User: The target is RelE from Mucilaginibacter, the mRNA-degrading endonuclease of the RelBE toxin-antitoxin system.

Target sequence: MNNRVEVSPEFIRDIKPLAKKYHSLKESVDNLQRQLIENPFLGDSYGSGIFKVRLADKSKGGGKSGGVRVLYYHLEKTSTGIVILLTNIYTKSELGTISKKDAVKQLDDIIREYKSDNVVKNGW

Starting minibinder sequence: SEYAEILEVIYRVQLSYFKELLAKLEEMKKNPGNYSEEEIKETEKEIKKYEKPAKFYEKAIKENQ

Backbone model:
Amino acid sequence: MNNRVEVSPEFIRDIKPLAKKYHSLKESVDNLQRQLIENPFLGDSYGSGIFKVRLADKSKGGGKSGGVRVLYYHLEKTSTGIVILLTNIYTKSELGTISKKDAVKQLDDIIREYKSDNVVKNGW
Amino acid sequence: SEYAEILEVIYRVQLSYFKELLAKLEEMKKNPGNYSEEEIKETEKEIKKYEKPAKFYEKAIKENQ
């Protein structure tokens, strides 16, 4: 069973402002990708095939909030495993602005952009 | 930059998967009796699906260096 992680353009855009605020984000995102490959059900079901997982924040031993959340989606099942699409990354302060309904509504646009994505369109 | 370093980490995981697929196909070609035609065909299909993204990931990683 080989699960794999894909990333959406929306996720990439979400990272940019967070990278300035969270110095451990590189390690947290790296660890998340590896953890999802091993367990594609990390975190909590957000409904409609969407999952929410909290990233560990090493900046304080207490595990305090200021923490970062990731939304991901099971994009497809293949003969080898589940394809996971990272759709959003955001802070806890934004939790109330990303409702279940809004996440589901945004998902179609995020998937559409991901599937139409190419080097030129993503600013390469 | 920290942003570029995060992107590199993301892209290296994607590229590693593609390289594993290439290695798997080479092993299948050396030992064809160990695999069904469907298994080989599925691996080739997956490699083809990833060729363009892998090129993008390689370029992005190189430009970060």

Model: All structures and outcomes here come from computed models and their interfaces, with nothing measured.

User: What happens with I to V at position 10 and Q to R at position 14 of the binder?

Model: This mutant scores far below the starting design. In the binder's first helix, I10 rests against target V7 and V29, and Q14 hydrogen-bonds to the backbone of target V5. Valine shortens a hydrophobic contact and arginine adds length and charge, so either could be responsible. The mutant cannot be placed reliably, and the start remains the working design.

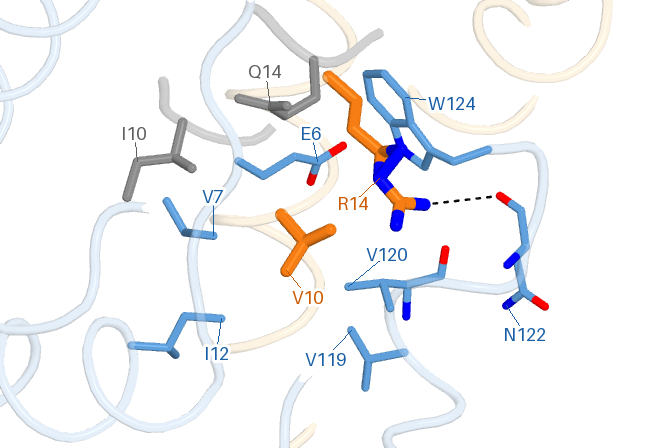
I to V at position 10 and Q to R at position 14 with target E6, V7, I12 and W124, showing old side chains in gray, new ones in orange and target residues in blue. Throughout, dashed lines are the polar contacts of just the one model drawn; the discussion ignores those that don't recur across predictions.

User: How about E to I at position 5 with I to Y at position 6?

Model: Predicted affinity falls sharply, so neither is kept. Binder E5 lies against target K26, while I6 nestles among target I15, A19, L25, K26 and V29. A tyrosine ring may be too bulky for that hollow, though the mutant's placement is too uncertain to tell.

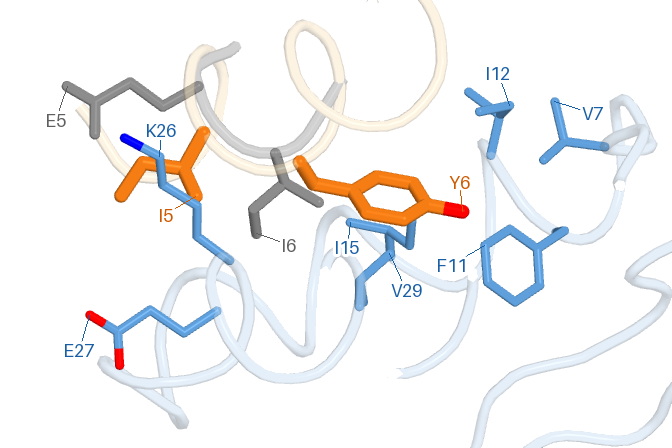
The replacements at positions 5 and 6, overlaid on the earlier pose, with target I15, K26 and V29.

User: And Y to E at position 3, K to L at position 49 and F to Q at position 56?

Model: That is a poorer predicted binder, and it is set aside. Binder Y3 covers target I15 and K16 and hydrogen-bonds to the backbone of target I12. On the second helix, F56 meets target W124, while K49 has no lasting partner. Losing two aromatic rings plausibly costs packing, but no dependable pose emerges.

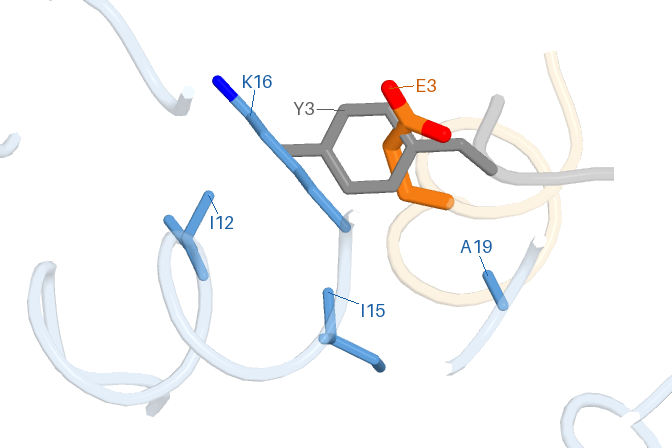
Y to E at position 3 with target I12, I15, K16 and A19.

User: What about E to W at position 2 and Q to I at position 14?

Model: The modelled interaction gets much weaker, and the working design stands. Binder E2 touches and hydrogen-bonds to target H23. Isoleucine's side chain cannot reproduce the bond from binder Q14 to the backbone of target V5. Both polar links are presumably lost, although the new arrangement is unresolved.

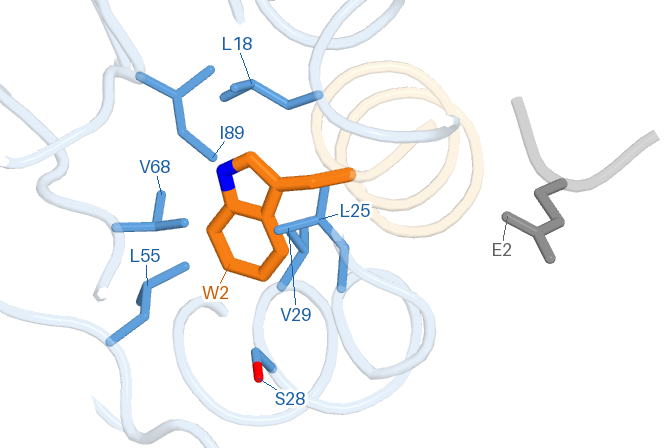
E to W at position 2, overlaid on the earlier pose, with target L18, L25 and V29.

User: Suppose Q to R at position 14 comes with E to Q at position 63?

Model: The pair is expected to hurt badly and is dropped. Again there is no trustworthy pose. Binder E63 has no regular target contact, so suspicion falls on position 14. Glutamine's compact, neutral amide may suit the backbone of target V5 better than either arginine or isoleucine.

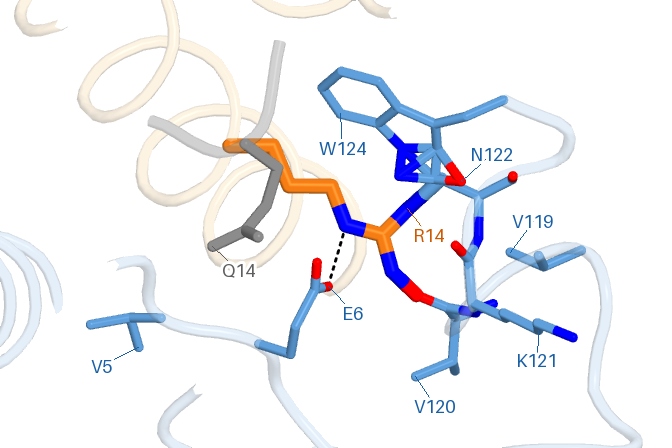
Q to R at position 14 with target V5, E6 and W124.

User: What do F to W at position 56 and Y to F at position 57 do?

Model: Predicted affinity rises greatly, and this becomes the working design. Binder F56 reaches only target W124, whereas W56 also reaches I12. Binder Y57 has no consistent partner, but F57 meets target V7, I12 and W124. A larger ring and the loss of a hydroxyl probably suit this hydrophobic patch, though their contributions cannot be separated. The pose also shifts, bringing binder I10 against target I12, binder Y50 against target E6, and the backbone of binder V9 into a hydrogen bond with target Q33.

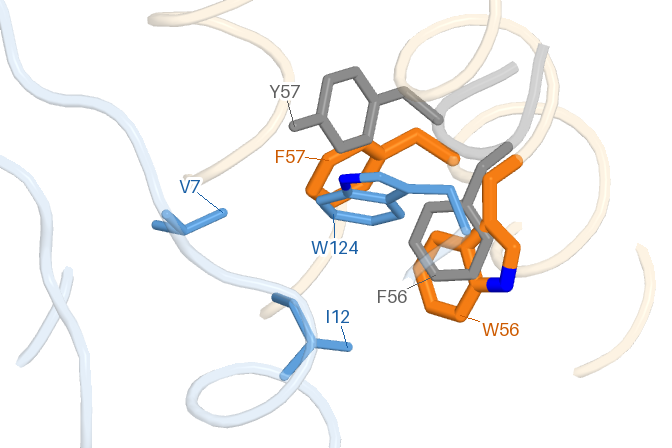
The replacements at positions 56 and 57 with target V7, I12 and W124, the old binder overlaid on the new pose.

User: From there, what about E to W at position 5 and V to N at position 13?

Model: It scores below the working design and is not adopted. Binder W5 still lies against target K26 but cannot form the salt bridge that E5 now makes. Binder N13 only grazes target Q33, where valine sits snugly. Despite small packing gains elsewhere, the hydrogen bonds to target H23 and Q33 disappear, which may add to the cost.

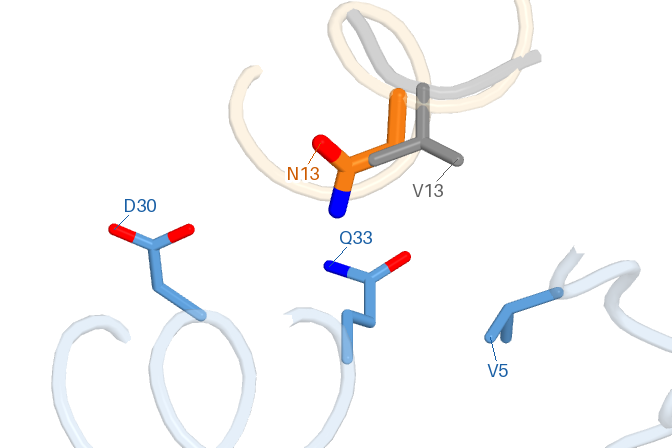
V to N at position 13 with target V5, D30 and Q33.

User: And E to Y at position 5 with K to R at position 45?

Model: This is a much poorer predicted binder, so both are discarded. Binder Y5 loses target K26 altogether, and position 45 makes no stable contact with either side chain. The pose moves, separating binder F57 from target W124 and binder I10 from target I12, and breaking the bond to target H23. An aromatic ring at position 5 seems a poor substitute for glutamate.

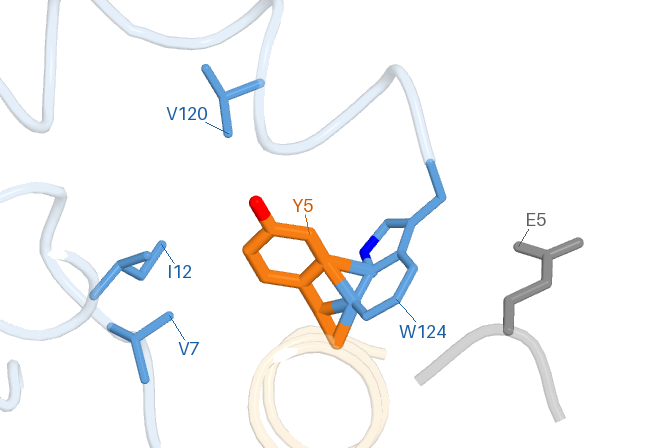
E to Y at position 5 with target V7, I12, V120 and W124, the old binder overlaid on the new pose.

User: How do E to S at position 2 and K to Y at position 45 fare?

Model: The modelled interaction is essentially unchanged, and so is the working design. Binder S2 gives up target H23, Y45 just brushes target V119, and binder K52 gains contact with target V120. The H23 bond looks dispensable, unless those small gains offset it.

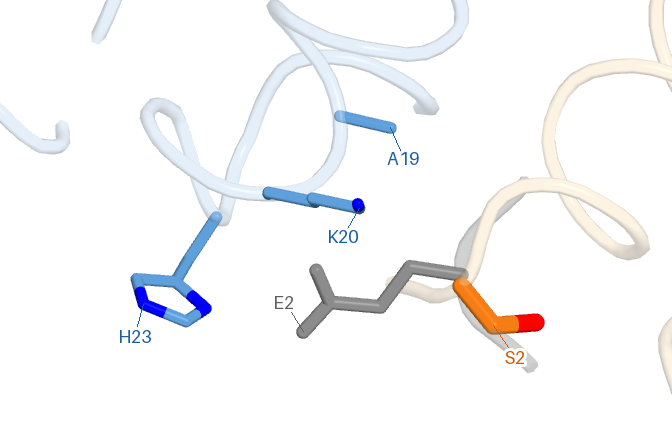
E to S at position 2 with target A19, K20 and H23.

User: What about I to V at position 6, E to K at position 44 and P to V at position 53?

Model: The modelled interaction gets stronger, and all three enter the working design. Binder V6 keeps target I15, L25 and K26, trading A19 for V29. Position 44 stays clear of the target, and binder V53 has less contact with target W124 than the proline does. Elsewhere, binder I10 gains target F11 and binder Y17 hydrogen-bonds to target R4, while packing by binder E5 and Y50 loosens. Valine may fit the hollow better, or removing proline may steady the second helix, but neither effect is isolated.

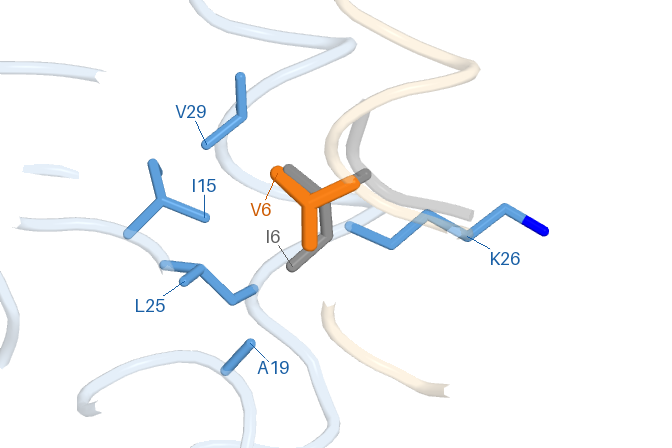
I to V at position 6 with target I15, A19, L25, K26 and V29.

User: Then E to A at position 2, L to P at position 7 and I to V at position 10?

Model: Predicted affinity falls steeply, and none is retained. In the working design, binder E2 meets target A19 and H23, L7 meets target I12, and I10 spans target V7, F11 and V29. The mutant has no credible placement. Proline probably disrupts the first helix, and valine at position 10 again appears in a losing combination.

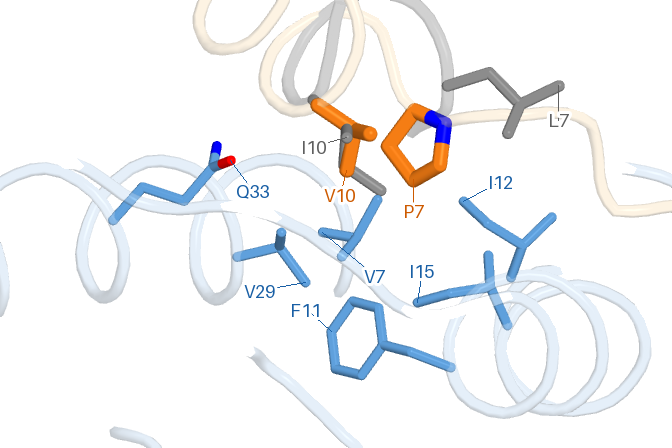
The replacements at positions 7 and 10, overlaid on the earlier pose, with target V7, F11, I12 and V29.

User: What happens with E to D at position 2 and K to R at position 52?

Model: It scores level with the working design, which stays. Binder D2 keeps target A19 but loses H23. Binder R52 exchanges lysine's contact with target V120 for a hydrogen bond to the backbone of target N122, while binder Y17 loses its bond to target R4. These trades may cancel.

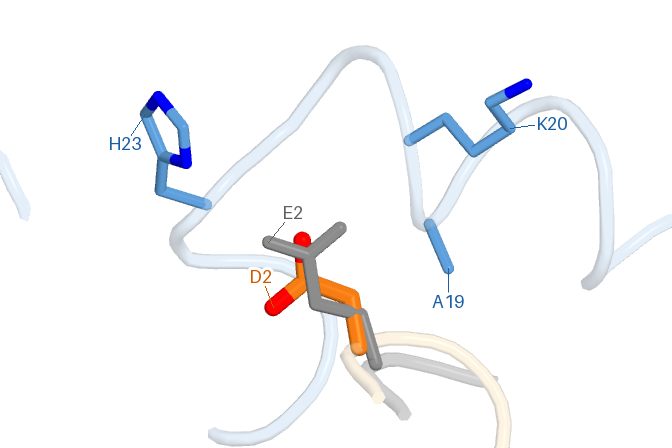
E to D at position 2 with target A19, K20 and H23.

User: And E to D at position 2, Y to Q at position 17 and E to L at position 20?

Model: Predicted affinity holds steady, so nothing is carried forward. Here binder D2 keeps the bond to target H23. Binder Q17 still leans on target R4, but hydrogen-bonds to the backbone of target V5 instead. Binder L20 loses a faint contact with target N2. Binder E5 and R12 gain salt bridges to target K26 and D30, perhaps offset by R12 nearing the positive target R34 and by binder I10 leaving target F11.

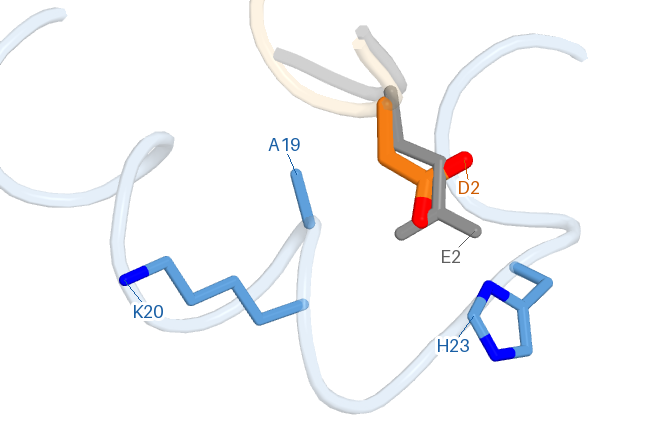
E to D at position 2 beside target A19, K20 and H23.

User: What about E to Q at position 5, Y to R at position 17 and E to K at position 46?

Model: These are expected to hurt severely and are left out. Binder R17 puts a positive charge beside target R4, where tyrosine offers a hydrogen bond, and K46 abandons glutamate's salt bridge to that same arginine. Binder Y50 also loses its bond to R4, and binder K49 its salt bridge to target E6. Binder Q5 sits closer to target K26, but the disrupted polar network likely dominates.

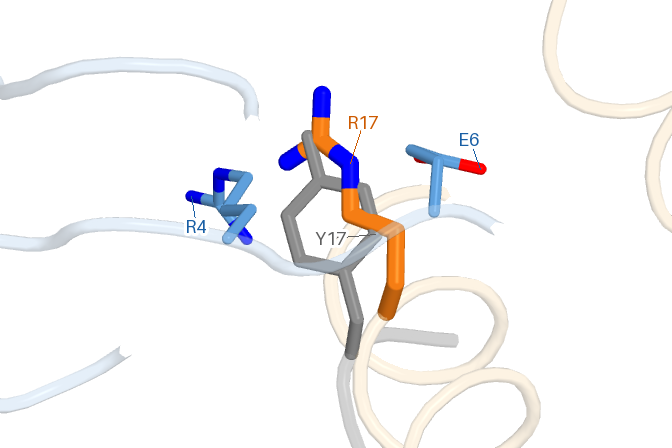
Y to R at position 17 with target R4 and E6.

User: How about V to T at position 13 with K to R at position 52?

Model: This is an equally good predicted binder, and the working design is retained. Threonine is branched like valine, and binder T13 keeps the packing against target Q33 while adding a hydrogen bond. Binder R12 pairs with target D30, but R52 loses target V120 and binder I10 loses target F11, perhaps balancing the gains.

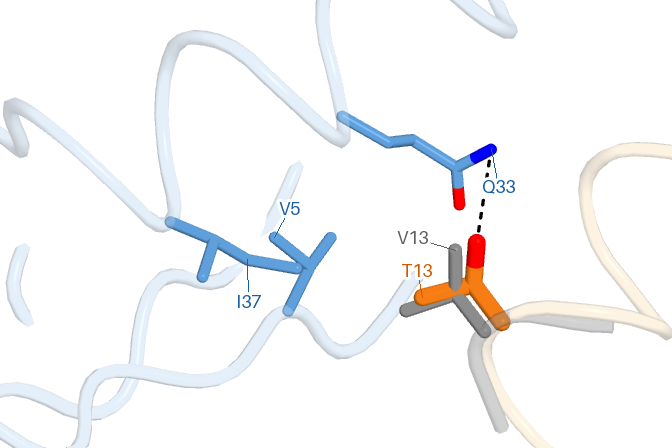
V to T at position 13 with target V5, Q33 and I37.

User: And E to D at both positions 2 and 5?

Model: They are expected neither to help nor to hurt, and are not kept. Binder D2 preserves the contacts with target A19 and H23, and D5, like E5, only skims target K26. Binder Y17 loses its bond to target R4. Shorter acids appear acceptable at both positions.

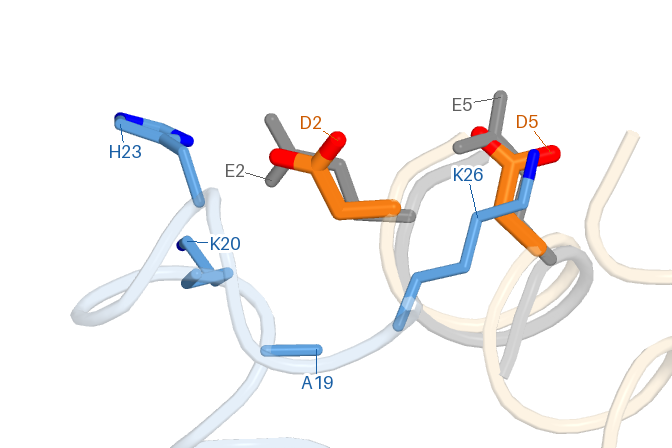
E to D at positions 2 and 5 with target A19, K20, H23 and K26.

User: Which design is best overall?

Model: The best carries I to V at position 6, E to K at position 44, P to V at position 53, F to W at position 56 and Y to F at position 57. It scores far above the start, with a confidently predicted interface.

Final sequence: SEYAEVLEVIYRVQLSYFKELLAKLEEMKKNPGNYSEEEIKETKKEIKKYEKVAKWFEKAIKENQ

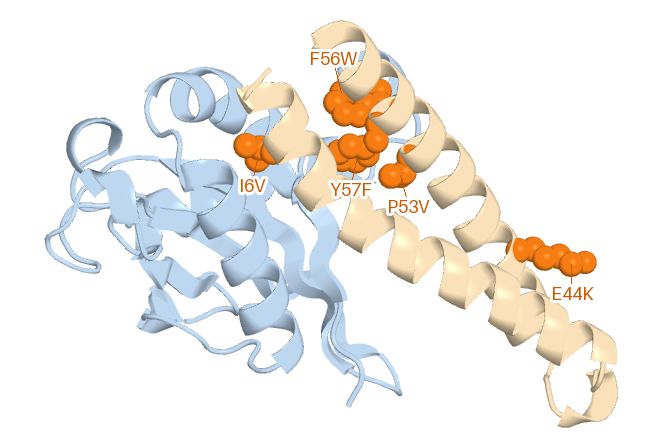
The final complex, with the target pale blue, the binder pale orange and side chains that differ from the start as orange spheres.

User: What does this target want from a binder?

Model: The predictions favor a hydrophobic face on the first helix, with binder Y3, V6, L7 and I10 covering target V7, F11, I12, I15, L25 and V29. On the second helix, they favor the aromatic pair W56 and F57 against target I12 and W124.

They also favor polar partners along the target's strand: binder Q14 for the V5 backbone, E46, Y50 and tyrosine or glutamine at position 17 for R4, and K49 for E6. Position 13 accepts valine or threonine against target Q33, and positions 2, 45 and 52 allow some variety.

The models argue against positive charges beside target R4, replacing binder Q14, shortening I10, proline within the first helix, and aromatic rings at positions 5 and 6. Each of these comes with other replacements, so its individual cost remains an inference.